User: The target is a C-type lysozyme inhibitor domain-containing protein from Alphaproteobacteria.

Target sequence: MKSRLFVATIISLLGSGWAVAEDAPVTYQCEVSAQQSDSSQSAPFSIEIRGAAVKLSNVSALDGNFSLIRKNDAFYVFKNKKNQGGNLNRSTGAVELYAVNAASHQMTVSINGACVEQK

Starting minibinder: NPELERLFAEAERELAELDEETRRLYRRFRRRIRRAARRGPRAVRRAARSNGVRLFKFVFPDIADEIIREAAQ

The predicted pose of the binder on its target:
């Protein structure tokens, strides 16, 4: 039987804890706003926020992976390196997703949705 | 409006480490709002609907909304 150096092994579970505990994911289920009649997005989509990582699913006009660049009581704001991003209002569930052409400064994607937090 | 200028200064501190494109969007937003604020609240609300202001608001809705509210008082 190894000595109780397994106490150090049990302490190694601290690494496991930090991988699990601090950044439990928050998932939002989203529907396209009634005002949005654009065929670019009509299906429901989801937003998963895990720490500084944001993942969009079922949004074909955009890449799926973003970084969280701002978080406060009112908003999650996220962007990627392809000039795509979004903002999610934490109190109302309203979401706006966008893509911008960097050279022209024109918005090439504009998606508005209503999200509810998945419990 | 010294409160408005304080909000601009706060925004500039938060934006200092962001990419050049985002800073360009901010400067366009600032110019349009500052100009509209001299004309009055209706001018600010009209400016808030322009592309230059809308693009910045998409990226930073909380900062933009706070600045627009102050400018439109």
């Amino acid at each position: 039987m190894k000595s109780r150096l397994f106490v150090a092994t049990i302490i190694s579970l601290l690494g496991s804890g930090w991988a699990v505990a601090e950044d439990a994911p928050v998932t939002y289920q989203c529907e396209v706003s009634a005002q949005q009649s654009d065929s670019s997005q009509s299906a429901p989509f989801s937003i998963e926020i895990r720490g500084a990582a944001v993942k969009l699913s079922n949004v074909s006009a955009l890449d799926g992976n973003f970084s969280l660049i701002r978080k406060n009581d009112a908003f999650y704001v996220f962007k990627n390196k392809k000039n795509q991003g979004g903002n999610l209002n934490r109190s109302t569930g309203a979401v706006e997703l966008y893509a911008v052409n960097a050279a022209s400064h024109q918005m090439t994607v504009s998606i508005n949705g209503a999200c509810v937090e998945q419990k | 409006n010294p409160e408005l200028e304080r909000l601009f200064a706060e925004a500039e501190r938060e934006l200092a480490e962001l990419d050049e494109e985002t800073r360009r969007l901010y400067r366009r937003f600032r110019r349009r709002i500052r100009r509209a604020a001299r004309r009055g609240p209706r001018a600010v609300r009209r400016a808030a609907r322009s592309n230059g202001v809308r693009l910045f608001k998409f990226v930073f809705p909380d900062i933009a909304d706070e600045i627009i509210r102050e400018a439109a008082q």

All structures and binding effects discussed here are computed predictions, not laboratory measurements.

What happens on mutating the binder's glutamate 14 to tyrosine, glutamate 21 to asparagine and phenylalanine 58 to lysine?

Advisor: This candidate is predicted to bind worse, so the starting design remains the baseline. Neither can be placed reliably on the target, so contacts offer no explanation.

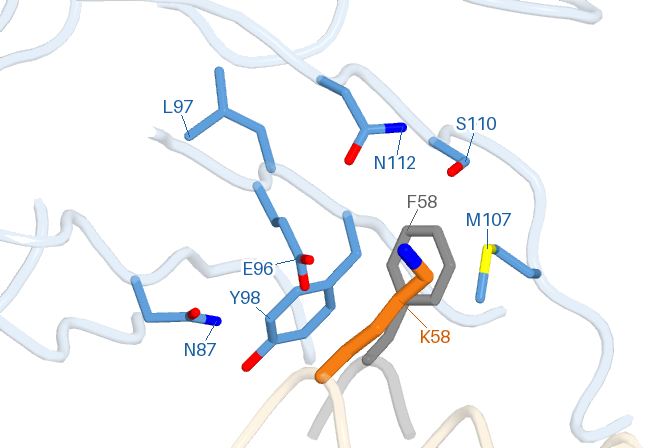
Phenylalanine 58 to lysine, with the old side chain gray, the new one orange and target residues, including Glu96, Tyr98 and Met107, blue. The close-ups each come from a single predicted structure, whose polar contacts are dashed; the text goes by what most predictions agree on, which may be fewer bonds.

User: What about phenylalanine 60 to methionine?

Advisor: It is predicted to bind better and becomes the baseline. A credible pose now emerges, with this loop methionine resting against the target's Arg70. Its flexible chain may fit alongside the arginine more easily than a rigid ring.

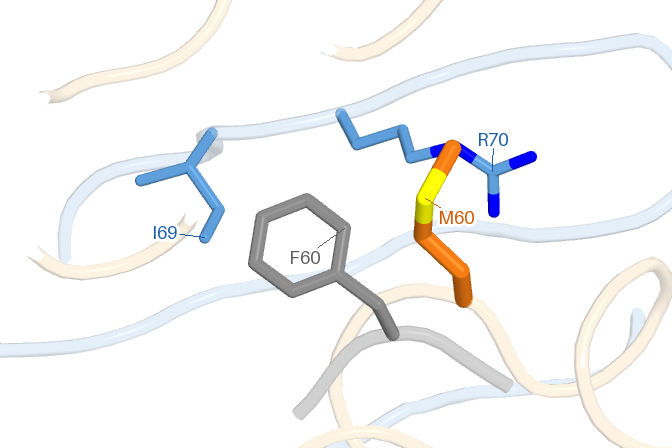
Phenylalanine 60 to methionine, beside target Ile69 and Arg70.

User: And proline 2 to glutamate with phenylalanine 58 to alanine?

Advisor: The pair is predicted to bind far worse and is dropped. Pro2 has no lasting target contact, but Phe58, in helix 4, lies against target Glu96, Tyr98 and Met107, and its backbone hydrogen bonds to Asn87. The pose becomes uncertain, plausibly because alanine cannot fill the ring's space, though neither mutation is isolated.

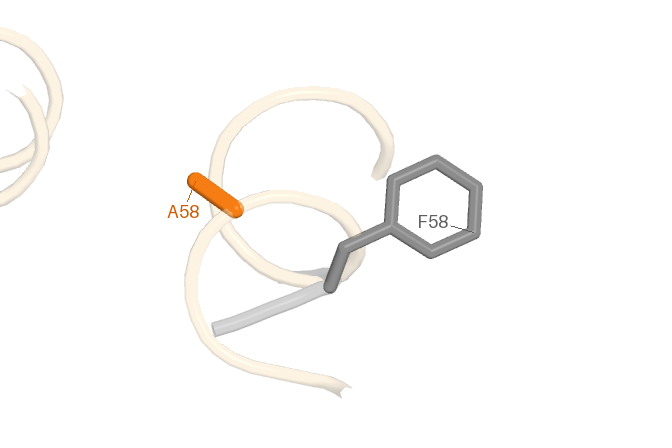
Phenylalanine 58 to alanine, with the old binder overlaid on the new pose and no target residue close enough to draw.

User: Glycine 52 to aspartate, together with valine 59 to isoleucine?

Advisor: Tighter binding is predicted, and both helix 4 mutations are kept. Val59 only grazes target Ile69, Arg70 and Val77, whereas Ile59 packs against Ile69 and hydrogen bonds through its backbone to Arg70. The extra carbon may improve the fit. Position 52 makes no consistent contact either way, but could contribute indirectly.

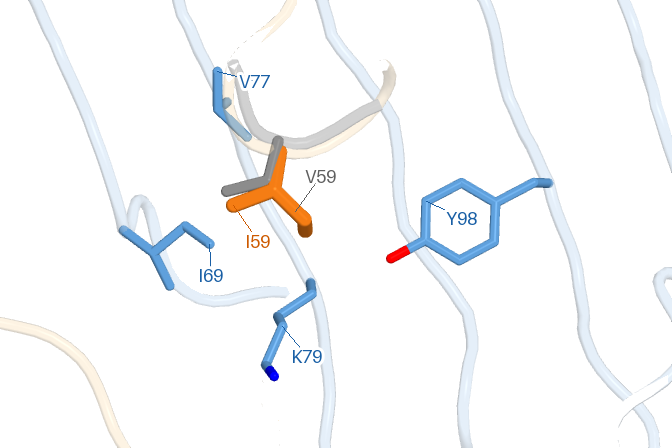
Valine 59 to isoleucine, among target Ile69, Val77, Lys79 and Tyr98.

User: How about lysine 57 to phenylalanine and isoleucine 59 to valine?

Advisor: This candidate is predicted to bind more weakly than the baseline. Either residue at 57 merely brushes target Asn87. Valine gives up the packing on target Ile69 and the backbone bond to Arg70 for glancing contacts, making it the likelier cause.

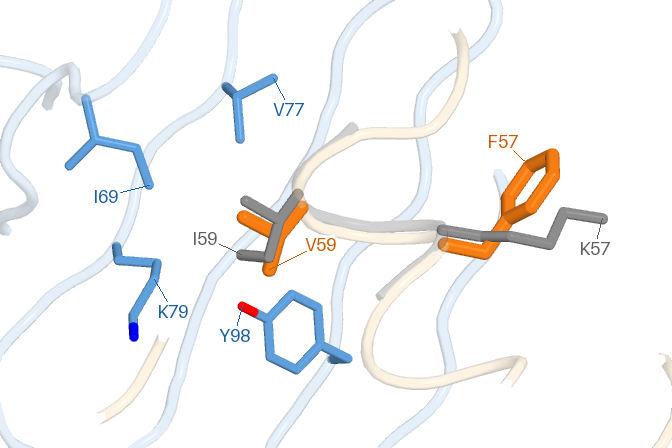
Isoleucine 59 to valine and lysine 57 to phenylalanine, with target Ile69, Val77, Lys79 and Tyr98.

User: What comes of asparagine 51 to glutamine plus arginine 54 to tyrosine?

Advisor: Predicted binding is worse, so the baseline stands. Gln51 preserves the hydrogen bond to the backbone of target His105, and Tyr54 leans on target Met107, which arginine hardly reaches. These contacts do not account for the decline.

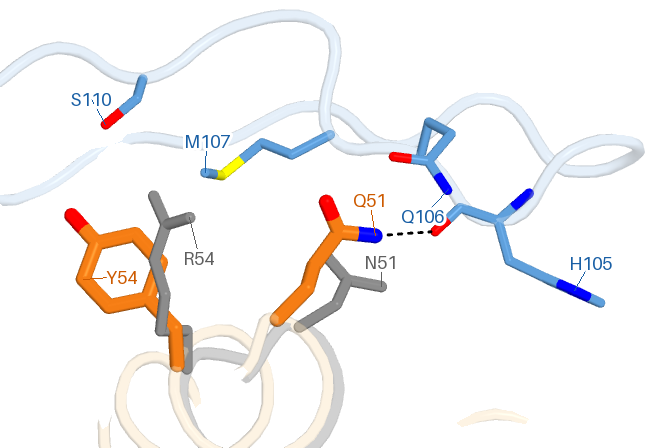
Asparagine 51 to glutamine and arginine 54 to tyrosine, near target His105, Gln106, Met107 and Ser110.

User: Aspartate 62 to threonine?

Advisor: It is predicted to bind far more weakly, so aspartate stays. From helix 5, Asp62 forms a salt bridge with target Arg70, hydrogen bonds to Asn72 and packs against Phe75. Threonine only skims target Ala74 and Phe75, suggesting that this patch needs the negatively charged carboxylate.

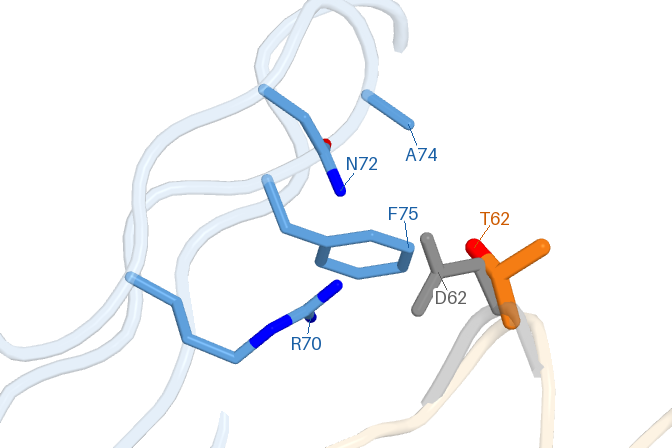
Aspartate 62 to threonine, facing target Arg70, Asn72, Ala74 and Phe75.

User: And asparagine 51 to leucine with aspartate 62 to histidine?

Advisor: Together they are predicted to bind worse, and neither is kept. Leu51 trades its hydrogen bond for packing on target Val100, His105 and Met107, while His62 retains only target Phe75. Elsewhere, binder Leu55 gains contact with target Tyr98, and binder Ile59 leaves target Ile69. The added packing apparently cannot replace the lost polar bonds.

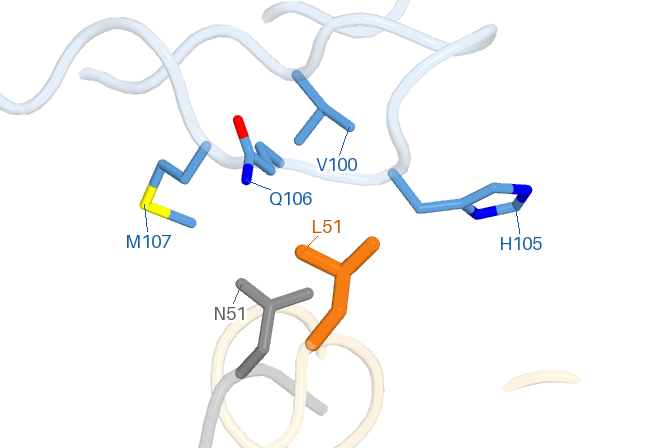
Asparagine 51 to leucine, beside target Val100, His105, Gln106 and Met107.

User: What does glutamate 14 to tyrosine do alone?

Advisor: The candidate is predicted to bind more weakly and is set aside. Glu14 reaches from helix 1 to form a salt bridge with target Arg70, while neutral tyrosine finds no stable partner. Losing that charge pair probably outweighs new packing between binder Arg28 and target His105.

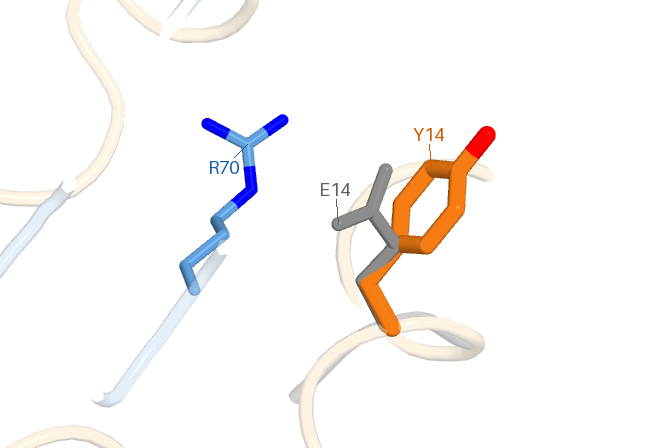
Glutamate 14 to tyrosine, with target Arg70.

User: Arginine 32 to glutamate and glutamate 66 to alanine?

Advisor: This pair is predicted to bind better and joins the baseline. Neither position, in helices 2 and 5 respectively, engages the target steadily before or after, so direct contacts leave the gain unexplained.

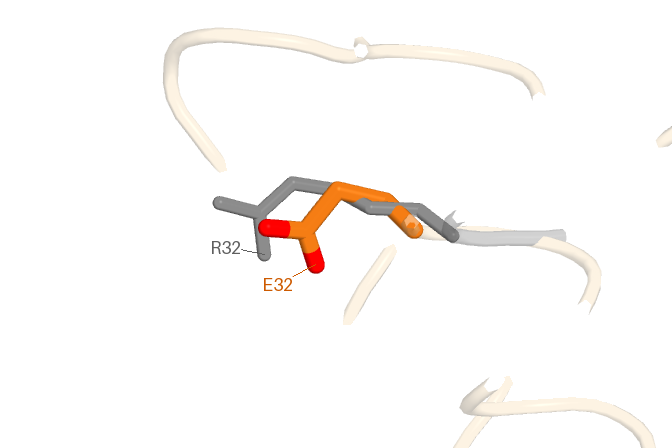
Arginine 32 to glutamate, with no target residue near enough to show.

User: How does leucine 18 to valine fare with aspartate 62 to proline?

Advisor: Weaker binding is predicted, leaving the baseline unchanged. Either loop residue at 18 just grazes target Ile69. Pro62 keeps target Phe75 but loses the bonds to Arg70 and Asn72. That loss probably dominates, although binder Leu55 picks up target Tyr98 and the backbone of binder Pro61 bonds to Arg70.

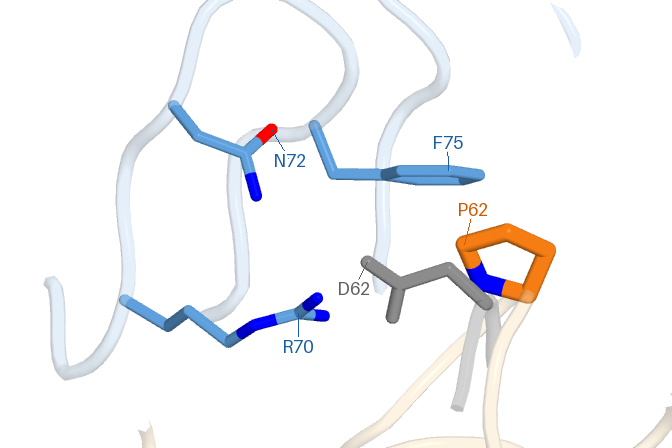
Aspartate 62 to proline, near target Arg70, Asn72 and Phe75.

User: What about glutamate 14 to glycine, asparagine 51 to tryptophan and arginine 54 to histidine?

Advisor: The trio is predicted to bind far worse and is discarded. In the baseline, Glu14 pairs with target Arg70, Asn51 bonds to target His105 and touches Gln106, and Arg54 rests on target Met107. With all three replaced, no reliable pose remains, and the blame cannot be divided.

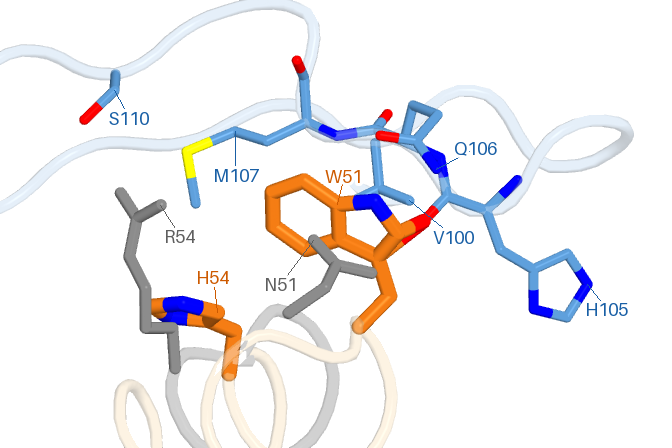
Asparagine 51 to tryptophan and arginine 54 to histidine, with target residues including His105, Gln106 and Met107.

User: Aspartate 19 to glutamine?

Advisor: Binding is predicted to weaken, so Asp19 stays. This loop residue makes a salt bridge with target Lys79, whereas uncharged glutamine holds no contact, suggesting that the charge matters. Binder Leu55 also loses target Val100, and binder Ile59 loses its backbone bond to target Arg70.

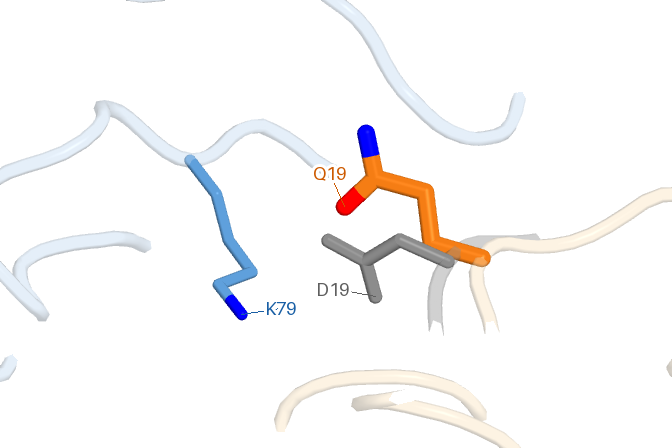
Aspartate 19 to glutamine, beside target Lys79.

User: And isoleucine 59 to valine, methionine 60 to phenylalanine and alanine 66 to glutamate?

Advisor: This candidate is predicted to bind far more weakly and is not adopted. Val59 again loosens the hold on target Ile69 and Arg70. Phe60 lies against Arg70 as methionine does, position 66 stays unengaged, and binder Arg54 gains a hydrogen bond to target Ser110. Valine may contribute, but the contacts hardly explain so large a drop.

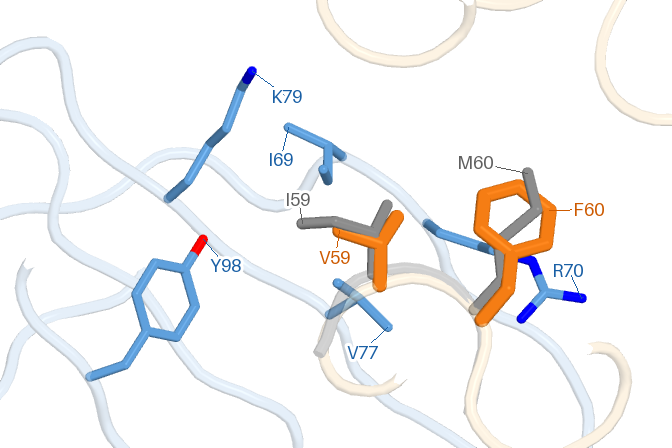
Isoleucine 59 to valine and methionine 60 to phenylalanine, with target residues including Ile69, Arg70 and Val77.

User: Leucine 18 to valine by itself?

Advisor: It is predicted to bind worse, so leucine is retained. The shorter valine loses a faint contact with target Ile69. That is a thin explanation, and its branching near the backbone might also disturb the loop.

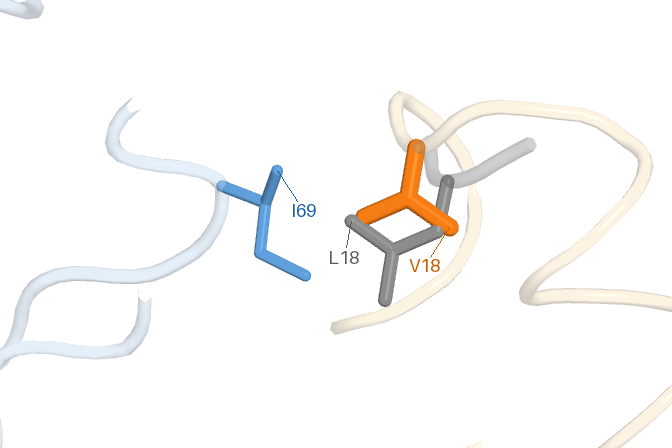
Leucine 18 to valine, with target Ile69.

User: What about glutamate 17 to glutamine, leucine 25 to alanine and aspartate 65 to methionine?

Advisor: The candidate is predicted to bind far more tightly and becomes the baseline. These positions, in a loop, helix 2 and helix 5, have no persistent target contact before or after. Elsewhere, binder Leu55 gains packing on target Tyr98, binder Lys57 a salt bridge with target Glu96, and binder Phe58 contact with target Leu97. Binder Ile59 releases target Ile69 and Arg70. Helix 4 may be settling differently, but no single mutation can take the credit.

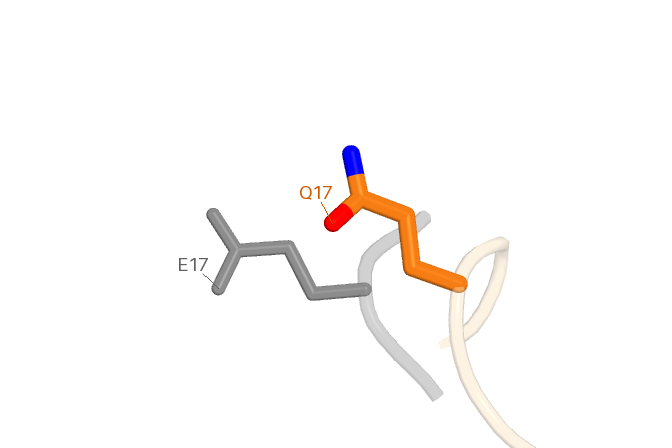
Glutamate 17 to glutamine, with no target residue within drawing range.

User: Which design is best overall?

Advisor: That latest baseline, which is predicted to bind far better than the start and has a confidently modelled interface. It carries the new residues Gln17, Ala25, Glu32, Asp52, Ile59, Met60, Met65 and Ala66.

Final sequence: NPELERLFAEAERELAQLDEETRRAYRRFRREIRRAARRGPRAVRRAARSNDVRLFKFIMPDIAMAIIREAAQ

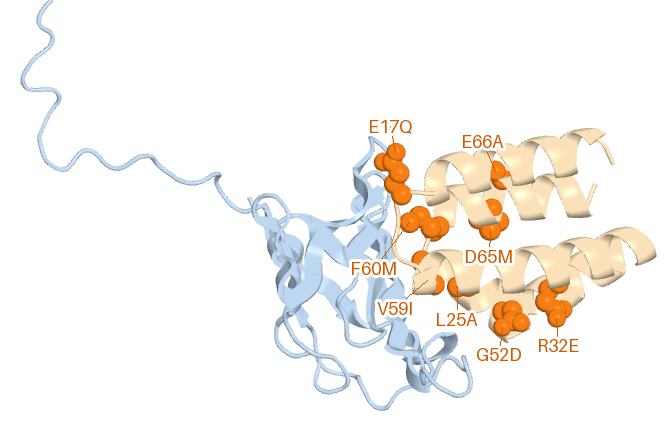
The whole final complex, with the target pale blue, the binder pale orange and side chains that differ from the start as orange spheres.

User: What does this target want from a binder?

Advisor: The predictions favor acidic side chains facing the basic residues on the target's strands: binder Glu14 and Asp62 for Arg70, and binder Asp19 for Lys79.

They also favor a nonpolar face on helix 4. Binder Phe58 lays its ring against target Glu96, Leu97, Tyr98 and Met107, while the binder's aliphatic Leu55 and Ile59 join it on Tyr98. Just beyond, flexible Met60 rests on target Arg70, and binder Pro61 on target Phe75 and Asn87.

Polar contacts border this face. The binder's Asn51 amide bonds to the target backbone at His105 and Met107, and its basic Arg28, Arg54 and Lys57 meet target His105, Ser110 and Glu96 respectively, though their individual worth is untested.

The predictions argue against neutralizing positions 14, 19 or 62, or shortening Leu18. Less certainly, since those mutations come in groups, they disfavor shrinking Phe58 or Ile59 and replacing Asn51. Positions outside the interface also deserve attention, because changing them can greatly improve predicted binding.